Biochemist: The target is a helix-turn-helix domain-containing protein from Chryseobacterium, or possibly one domain of it: MNACFSQQVYYKFIMMQSLSSKNPMLRLTGLLNYLKSYHDGDCTHCFTVELTRQQLANLTGLRVKTVIRTLKKMEQERDIIFKDRKIVY

The starting antibody Fv, numbered sequentially along each chain, is: VH: QVQLVQSGAEVKKPGASVKVSCRASGYNFLSYGFSWVRQAPGQGLEWMGWINTYVSHTDYSQKLQGRVTMTTDTSTNTVYMELRTLQSDDTAVYYCARDQLRQLNPGNQGGMDVWGQGTTVTVSS VL: DVVMTQSPLSLPVTLGQPASISCRSSQSLVDSAGETRLNWFQQGPGQSPRRLIYKASNRDSGVPDRFSGSGSGTDFTLKISRVEAEDVGVYYCMQGVTKTDTFGGGTKVEIK

Predicted complex (target, then binder):
Amino acid sequence: MNACFSQQVYYKFIMMQSLSSKNPMLRLTGLLNYLKSYHDGDCTHCFTVELTRQQLANLTGLRVKTVIRTLKKMEQERDIIFKDRKIVY
Amino acid sequence: QVQLVQSGAEVKKPGASVKVSCRASGYNFLSYGFSWVRQAPGQGLEWMGWINTYVSHTDYSQKLQGRVTMTTDTSTNTVYMELRTLQSDDTAVYYCARDQLRQLNPGNQGGMDVWGQGTTVTVSS
Amino acid sequence: DVVMTQSPLSLPVTLGQPASISCRSSQSLVDSAGETRLNWFQQGPGQSPRRLIYKASNRDSGVPDRFSGSGSGTDFTLKISRVEAEDVGVYYCMQGVTKTDTFGGGTKVEIK
């Protein structure tokens, strides 16, 4: 068991806490922050999310329609960029 | 120390273009985007647009859409703003500002924390 | 675009007295996560703008505690508890809740 595996377990636990929120925005950002935690984290819009909308829905417990709507709102508020159909966070 | 240094003053005729540069130092260039803001003589601040340095994504104000182009050169840590088809009411001081960008994490403070010294662009016939 | 309206346009003030600047937005500045995306900037004569307040009420590093921001939703206030000579300049509010940032028209603070 290496340091990368231990970090993954720790950040998964923090992400699970965000999933108690009824706000889809907070659920989705909790997951995105977890995924970004293995990247150089002091930047903004510097991390490309490789997961599909359906995979994001599965991991957050949201319906796909809710993920898509929430991502559009995030993009409108400049929390993410859409590039080549991928999410930049 | 974070620093933004802009190119020098320019005088242009109507119909010409201007390209203002903004060189960044003292931080990781790819970690932050840039906004451009202009100020006509005796007037307030007007946001022109924003560029991300990681994927070169841009958002421009509706007023300037079609006339403005923002680009980056990561080899020199420089951002550029080009304004085309200049008119006399484009006479202004043009500022670049580092944009900390919106993220939904506790450390994100929002945009325009560091500003350049400004570049005066005069459009006259 | 979100319209930002500042008042007053000009604010003559006596040294040592308080100053209060108002900013109103055409829509709520609360983002989808519940944060308020309102900034205040100060521009001294002949100088570049400088950020004073972010997220409506948080002072930037090095900003004196005589500056305070308050408000929520669409109505915001910047207060200077005791105006000093170096506070002369133009103050701008700015919203960052949408894809396009917009500034208020500015409030010129001067010593009378």

Where is the site?

Structural biologist: It spans helices, strands and loops, including target Asp42 to Cys46 and the charge-rich stretch from Lys73 to Lys83. Every structure and binding outcome here is a computer prediction, not a measurement.

Biochemist: Should I worry about heavy-chain p.Gln100Glu and p.Gln103His?

Structural biologist: Yes, predicted binding worsens. In CDR-H3, Gln100 grazes target Thr44, whereas glutamate finds no steady partner. His103 still rests on target Tyr89, but heavy-chain Trp50 loses target Ile81. The parent sequence stays, since only improvements carry forward.

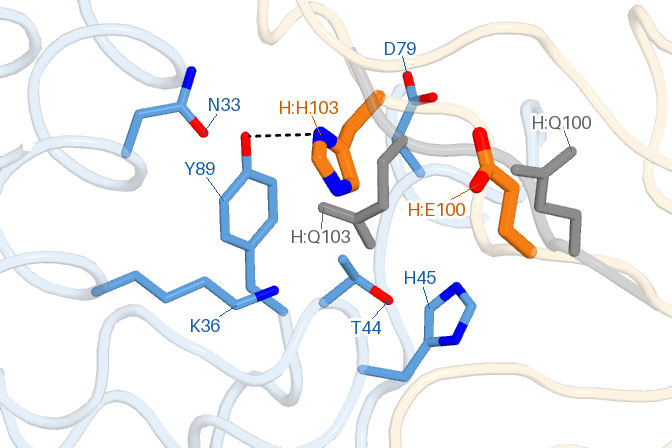
Heavy-chain p.Gln100Glu and p.Gln103His near target Thr44 and Tyr89, with old side chains gray, new ones orange and target residues blue. The close-ups each come from a single predicted structure, whose polar contacts are dashed; the description keeps to bonds found in a majority of the models.

Biochemist: Which way do heavy-chain p.Asp59Gly and light-chain p.Ser32Tyr push binding?

Structural biologist: Sharply downward in the prediction, leaving no reliable pose. Asp59 in CDR-H2 only brushes target Arg78, but Ser32 in CDR-L1 hydrogen-bonds to target Asn23 and Glu77 and lies against Met25. Tyrosine may be too bulky there.

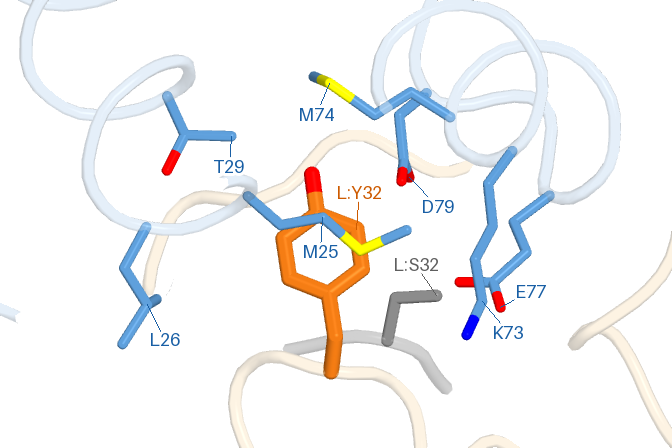
Light-chain p.Ser32Tyr near target Met25 and Glu77.

Biochemist: Do heavy-chain p.Asp59Lys and p.Leu101Tyr weaken the interaction?

Structural biologist: Yes, it is predicted to weaken greatly, and the pose is uncertain. Lysine may repel target Arg78, while tyrosine may not fit where Leu101 in CDR-H3 meets target His45.

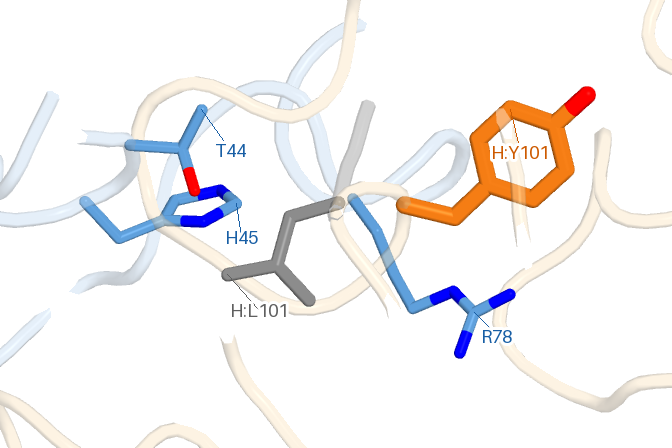
Heavy-chain p.Leu101Tyr, overlaid on the parent pose, near target His45 and Arg78.

Biochemist: With heavy-chain p.Arg102Tyr and light-chain p.Ala33Val, is the binder less sticky?

Structural biologist: Yes, far less by prediction, with no trustworthy placement. Heavy-chain Arg102 only skims target Glu77 to Asp79, and light-chain Ala33 target Met25 and Leu26, so the contacts explain little.

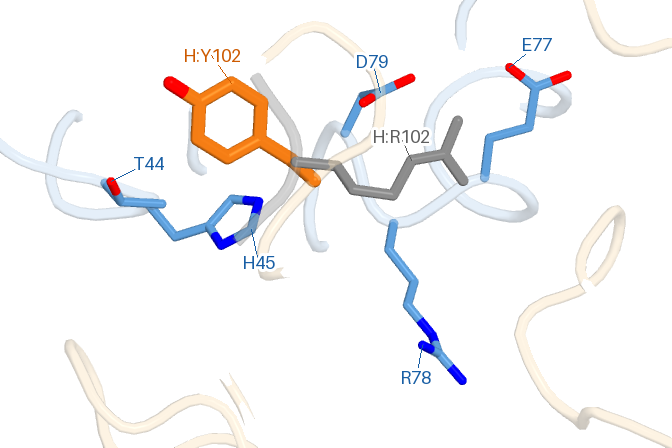
Heavy-chain p.Arg102Tyr near target Glu77, Arg78 and Asp79.

Biochemist: How would heavy-chain p.Tyr54Asp and light-chain p.Asp101Leu change the interaction?

Structural biologist: They are expected to weaken it. Tyr54 in CDR-H2 covers target His45, Cys46 and Val88, while aspartate keeps only Cys46. In CDR-L3, leucine touches target Arg78 but cannot replace the salt bridge from Asp101. Either loss could matter.

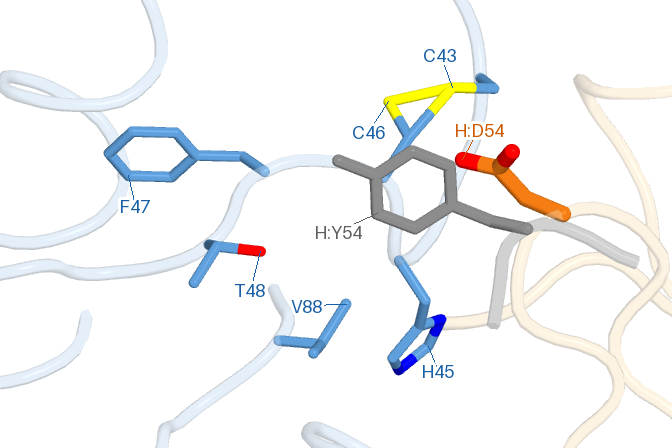
Heavy-chain p.Tyr54Asp near target His45, Cys46 and Val88.

Biochemist: Do heavy-chain p.Arg102Thr and p.Leu104Glu make a stronger partner than the parent sequence?

Structural biologist: No, a much weaker one in the model, without a dependable pose. Leu104 in CDR-H3 leans on target Thr29. Losing that contact and making the loop more negative near target Glu77 and Asp79 may both hurt.

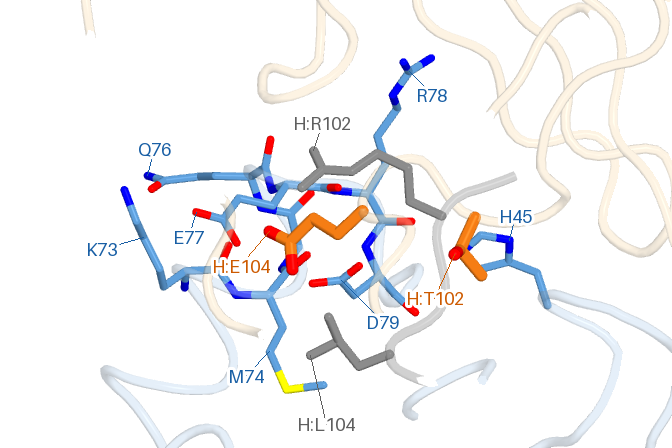
Heavy-chain p.Arg102Thr and p.Leu104Glu, overlaid on the parent pose, near target Lys73 to Asp79.

Biochemist: Are heavy-chain p.Tyr54Leu and p.Leu104His cause for concern?

Structural biologist: Yes, binding is predicted to worsen. The pose shifts: Leu54 meets target Thr44 instead of tyrosine's partners, and His104 leaves target Thr29 for Glu77 and Asp79. Heavy-chain Asp59 and Arg102 land near like charges, which may offset a new hydrogen bond to target Asp79.

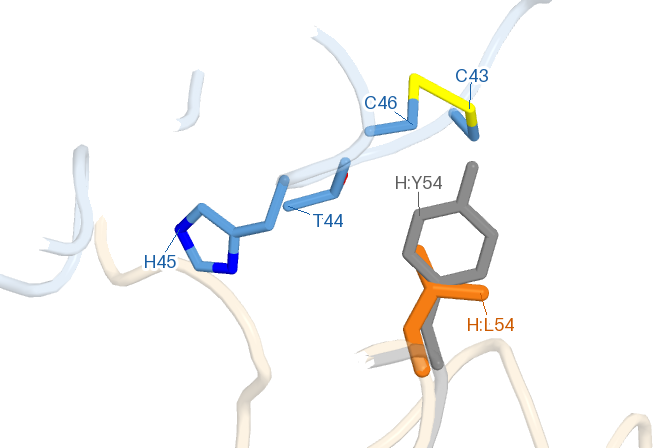
Heavy-chain p.Tyr54Leu near target Cys43 to Cys46, with the parent overlaid on the new pose.

Biochemist: In which direction do heavy-chain p.Leu30Arg and light-chain p.Asp31Ser move binding?

Structural biologist: Upward, by prediction. In CDR-H1, Leu30 has no steady contact, and arginine just reaches target Cys46. In CDR-L1, serine removes a negative charge beside target Glu77. Relieved repulsion is plausible, though this step isolates neither substitution. Both enter the parent sequence.

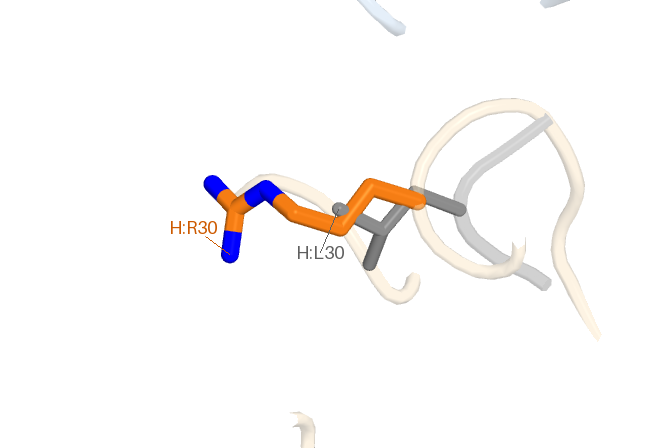
Heavy-chain p.Leu30Arg, with no target residue close enough to draw.

Biochemist: Do heavy-chain p.Asn52Leu and p.Asn105Asp loosen the interaction?

Structural biologist: No, the modelled interaction tightens. In CDR-H2, Leu52 trades a hydrogen bond to the target His45 backbone for packing against that residue, and keeps target Ile81. In CDR-H3, Asn105 grazes target Asn33, whereas aspartate, a good acceptor, hydrogen-bonds to target Tyr11. Either could help, and both join the parent sequence.

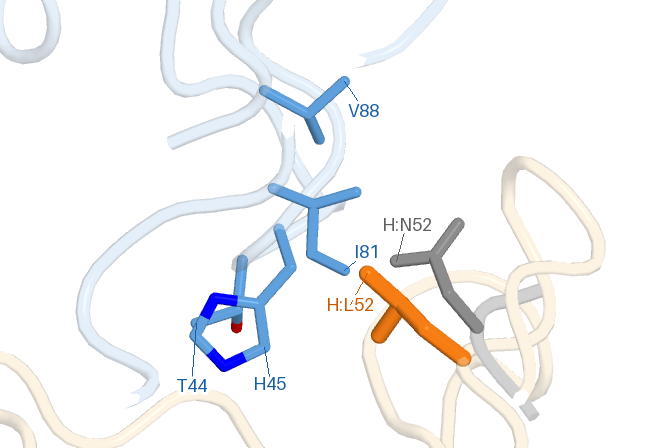
Heavy-chain p.Asn52Leu near target His45 and Ile81.

Biochemist: Does stickiness change with heavy-chain p.Ser56Gly and p.Leu104Pro?

Structural biologist: No, it is predicted to stay about equal. Neither residue at 56 makes steady contact. Proline loses leucine's backbone hydrogen bond to target Asn33 but keeps Thr29 and adds Asp79, perhaps compensating. The parent sequence stands.

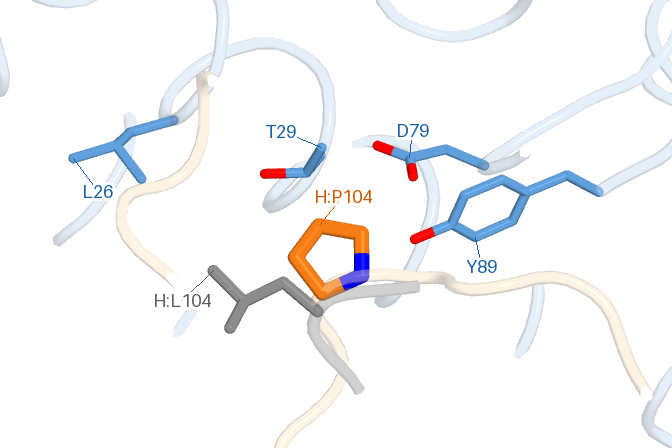
Heavy-chain p.Leu104Pro near target Thr29 and Asp79.

Biochemist: What would light-chain p.Arg37Lys and p.Asp101Asn do?

Structural biologist: They would greatly weaken predicted binding. Arg37 in CDR-L1 forms a salt bridge with target Asp79 and a hydrogen bond to the Glu77 backbone. Lysine, shorter and lacking the guanidinium group, holds neither. Asn101 reduces the salt bridge with target Arg78 to a hydrogen bond. Even conservative substitutions can undo charge pairs.

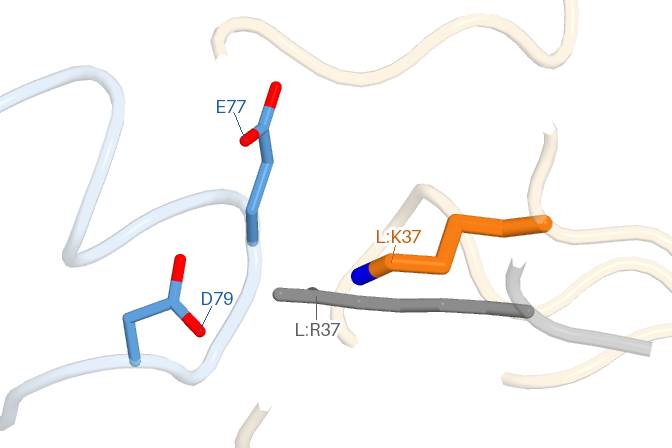
Light-chain p.Arg37Lys near target Glu77 and Asp79.

Biochemist: Do heavy-chain p.Tyr54Ala and light-chain p.Arg37Met give the target a stronger partner?

Structural biologist: No, a weaker one is predicted. Alanine retains the contact with target Cys46, but uncharged methionine loses target Glu77 and Asp79. Heavy-chain Leu101 also loses its backbone hydrogen bond to target His45.

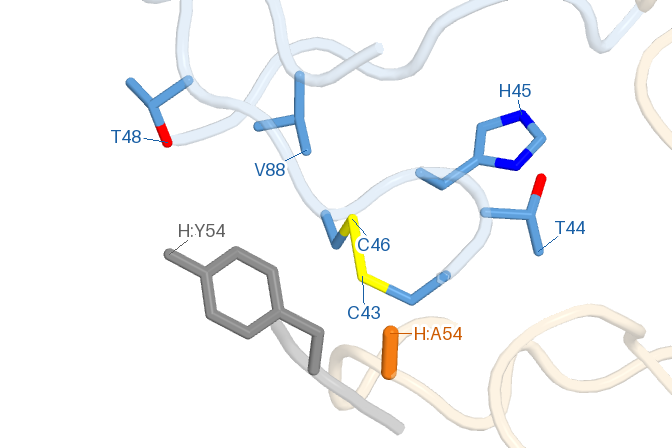
Heavy-chain p.Tyr54Ala near target His45, Cys46 and Val88.

Biochemist: Should heavy-chain p.Arg102Glu and p.Gln103Leu worry me?

Structural biologist: Yes, computed binding worsens. Glu102 gains a salt bridge with target Lys36 but gives up arginine's packing and backbone hydrogen bond with target Arg78. Leu103 loses glutamine's hydrogen bonds to target Lys36 and Asp79, and heavy-chain Asp99 loses its salt bridge with target Arg78. One new pair apparently cannot repay all that.

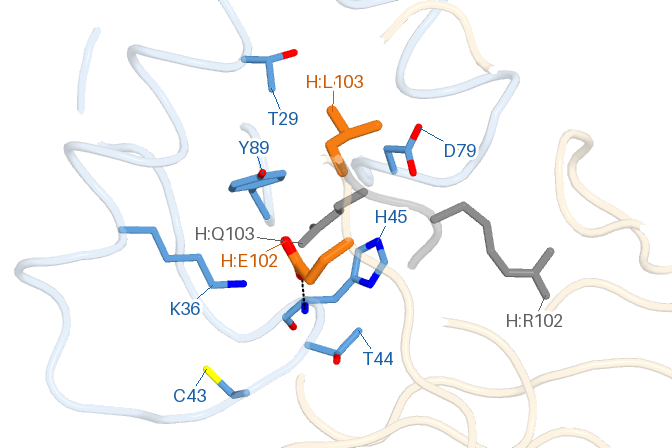
Heavy-chain p.Arg102Glu and p.Gln103Leu near target Lys36, Asp79 and Tyr89.

Biochemist: Where do heavy-chain p.Tyr32Asn and light-chain p.Thr100Glu push binding?

Structural biologist: Essentially nowhere, by prediction. Heavy-chain position 32 loses only a glancing touch on target Thr44, and light-chain position 100 has no steady partner either way. Neither substitution is kept.

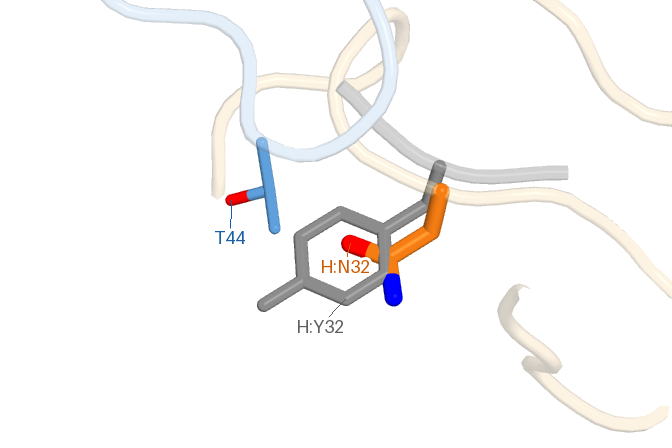
Heavy-chain p.Tyr32Asn near target Thr44.

Biochemist: Do heavy-chain p.Leu104Arg and p.Asp105Asn weaken the interaction?

Structural biologist: Yes, in the model they do. Arginine exchanges leucine's packing on target Thr29 and backbone hydrogen bond to Asn33 for faint contacts. Restoring asparagine at 105 loses the hydrogen bond to target Tyr11.

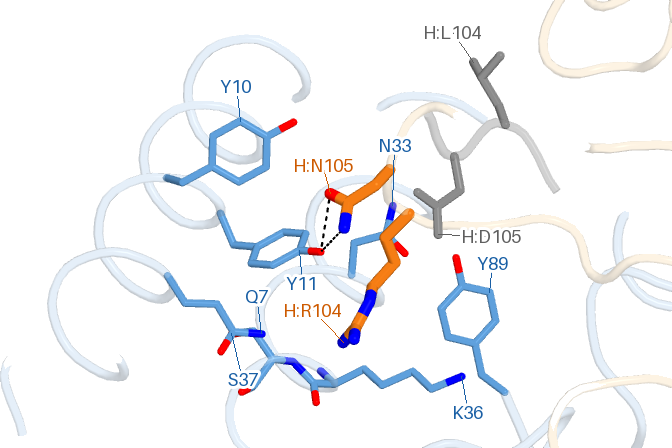
Heavy-chain p.Leu104Arg and p.Asp105Asn near target Tyr11 and Asn33, with the parent overlaid on the new pose.

Biochemist: Is the binder less sticky with light-chain p.Arg37Pro and p.Val97Thr?

Structural biologist: Yes, less sticky by prediction. Proline loses arginine's hold on target Glu77 and Asp79, while threonine, like valine, merely skims target Gln76 and Glu77. The pose shifts, and heavy-chain Asp99 loses its salt bridge with target Arg78.

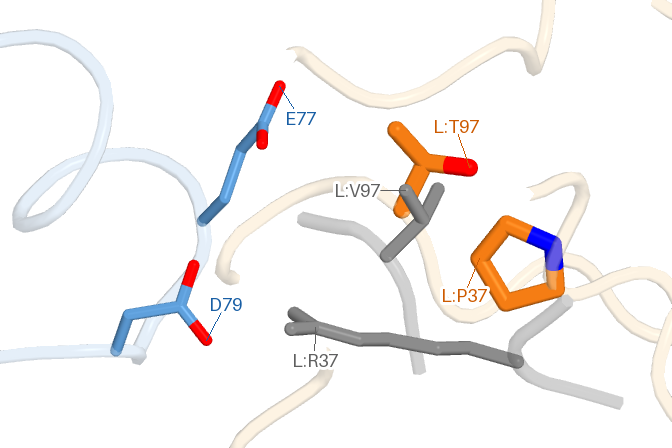
Light-chain p.Arg37Pro and p.Val97Thr near target Glu77 and Asp79.

Biochemist: Which design comes out best overall?

Structural biologist: The one with heavy-chain p.Leu30Arg, p.Asn52Leu and p.Asn105Asp plus light-chain p.Asp31Ser. It is predicted to bind better than the start, with moderate confidence in its interface: VH: QVQLVQSGAEVKKPGASVKVSCRASGYNFRSYGFSWVRQAPGQGLEWMGWILTYVSHTDYSQKLQGRVTMTTDTSTNTVYMELRTLQSDDTAVYYCARDQLRQLDPGNQGGMDVWGQGTTVTVSS VL: DVVMTQSPLSLPVTLGQPASISCRSSQSLVSSAGETRLNWFQQGPGQSPRRLIYKASNRDSGVPDRFSGSGSGTDFTLKISRVEAEDVGVYYCMQGVTKTDTFGGGTKVEIK

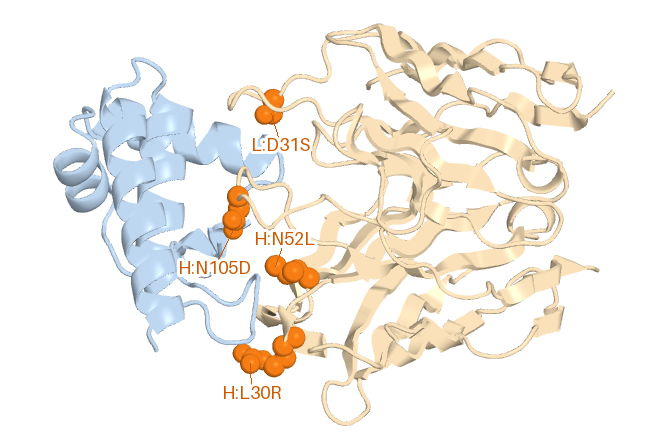
The final complex, with the target pale blue, the binder pale orange and side chains that differ from the start as orange spheres.

Biochemist: What does this target want from a binder?

Structural biologist: The predictions favor matched charges along its Glu75 to Asp79 stretch. Light-chain Lys99 pairs with target Glu75, light-chain Arg37 with target Asp79, and both heavy-chain Asp99 and light-chain Asp101 with target Arg78. Small, neutral serines at light-chain 31 and 32 appear to suit target Glu77.

They also favor hydrophobic heavy-chain packing: Trp50, Leu52 and Leu101 around target Ile81, Tyr54 on target Cys46, and leucine or perhaps proline at 104 on target Thr29. Heavy-chain Gln103 and Asp105 add hydrogen bonds to target Lys36 and Tyr11, respectively.

They disfavor replacing light-chain Arg37 or Asp101, replacing heavy-chain Tyr54, Asp59 or Arg102, putting charge at heavy-chain 104, and placing tyrosine at light-chain 32 or heavy-chain 101. Every step pairs two substitutions, so each single-position preference remains an inference.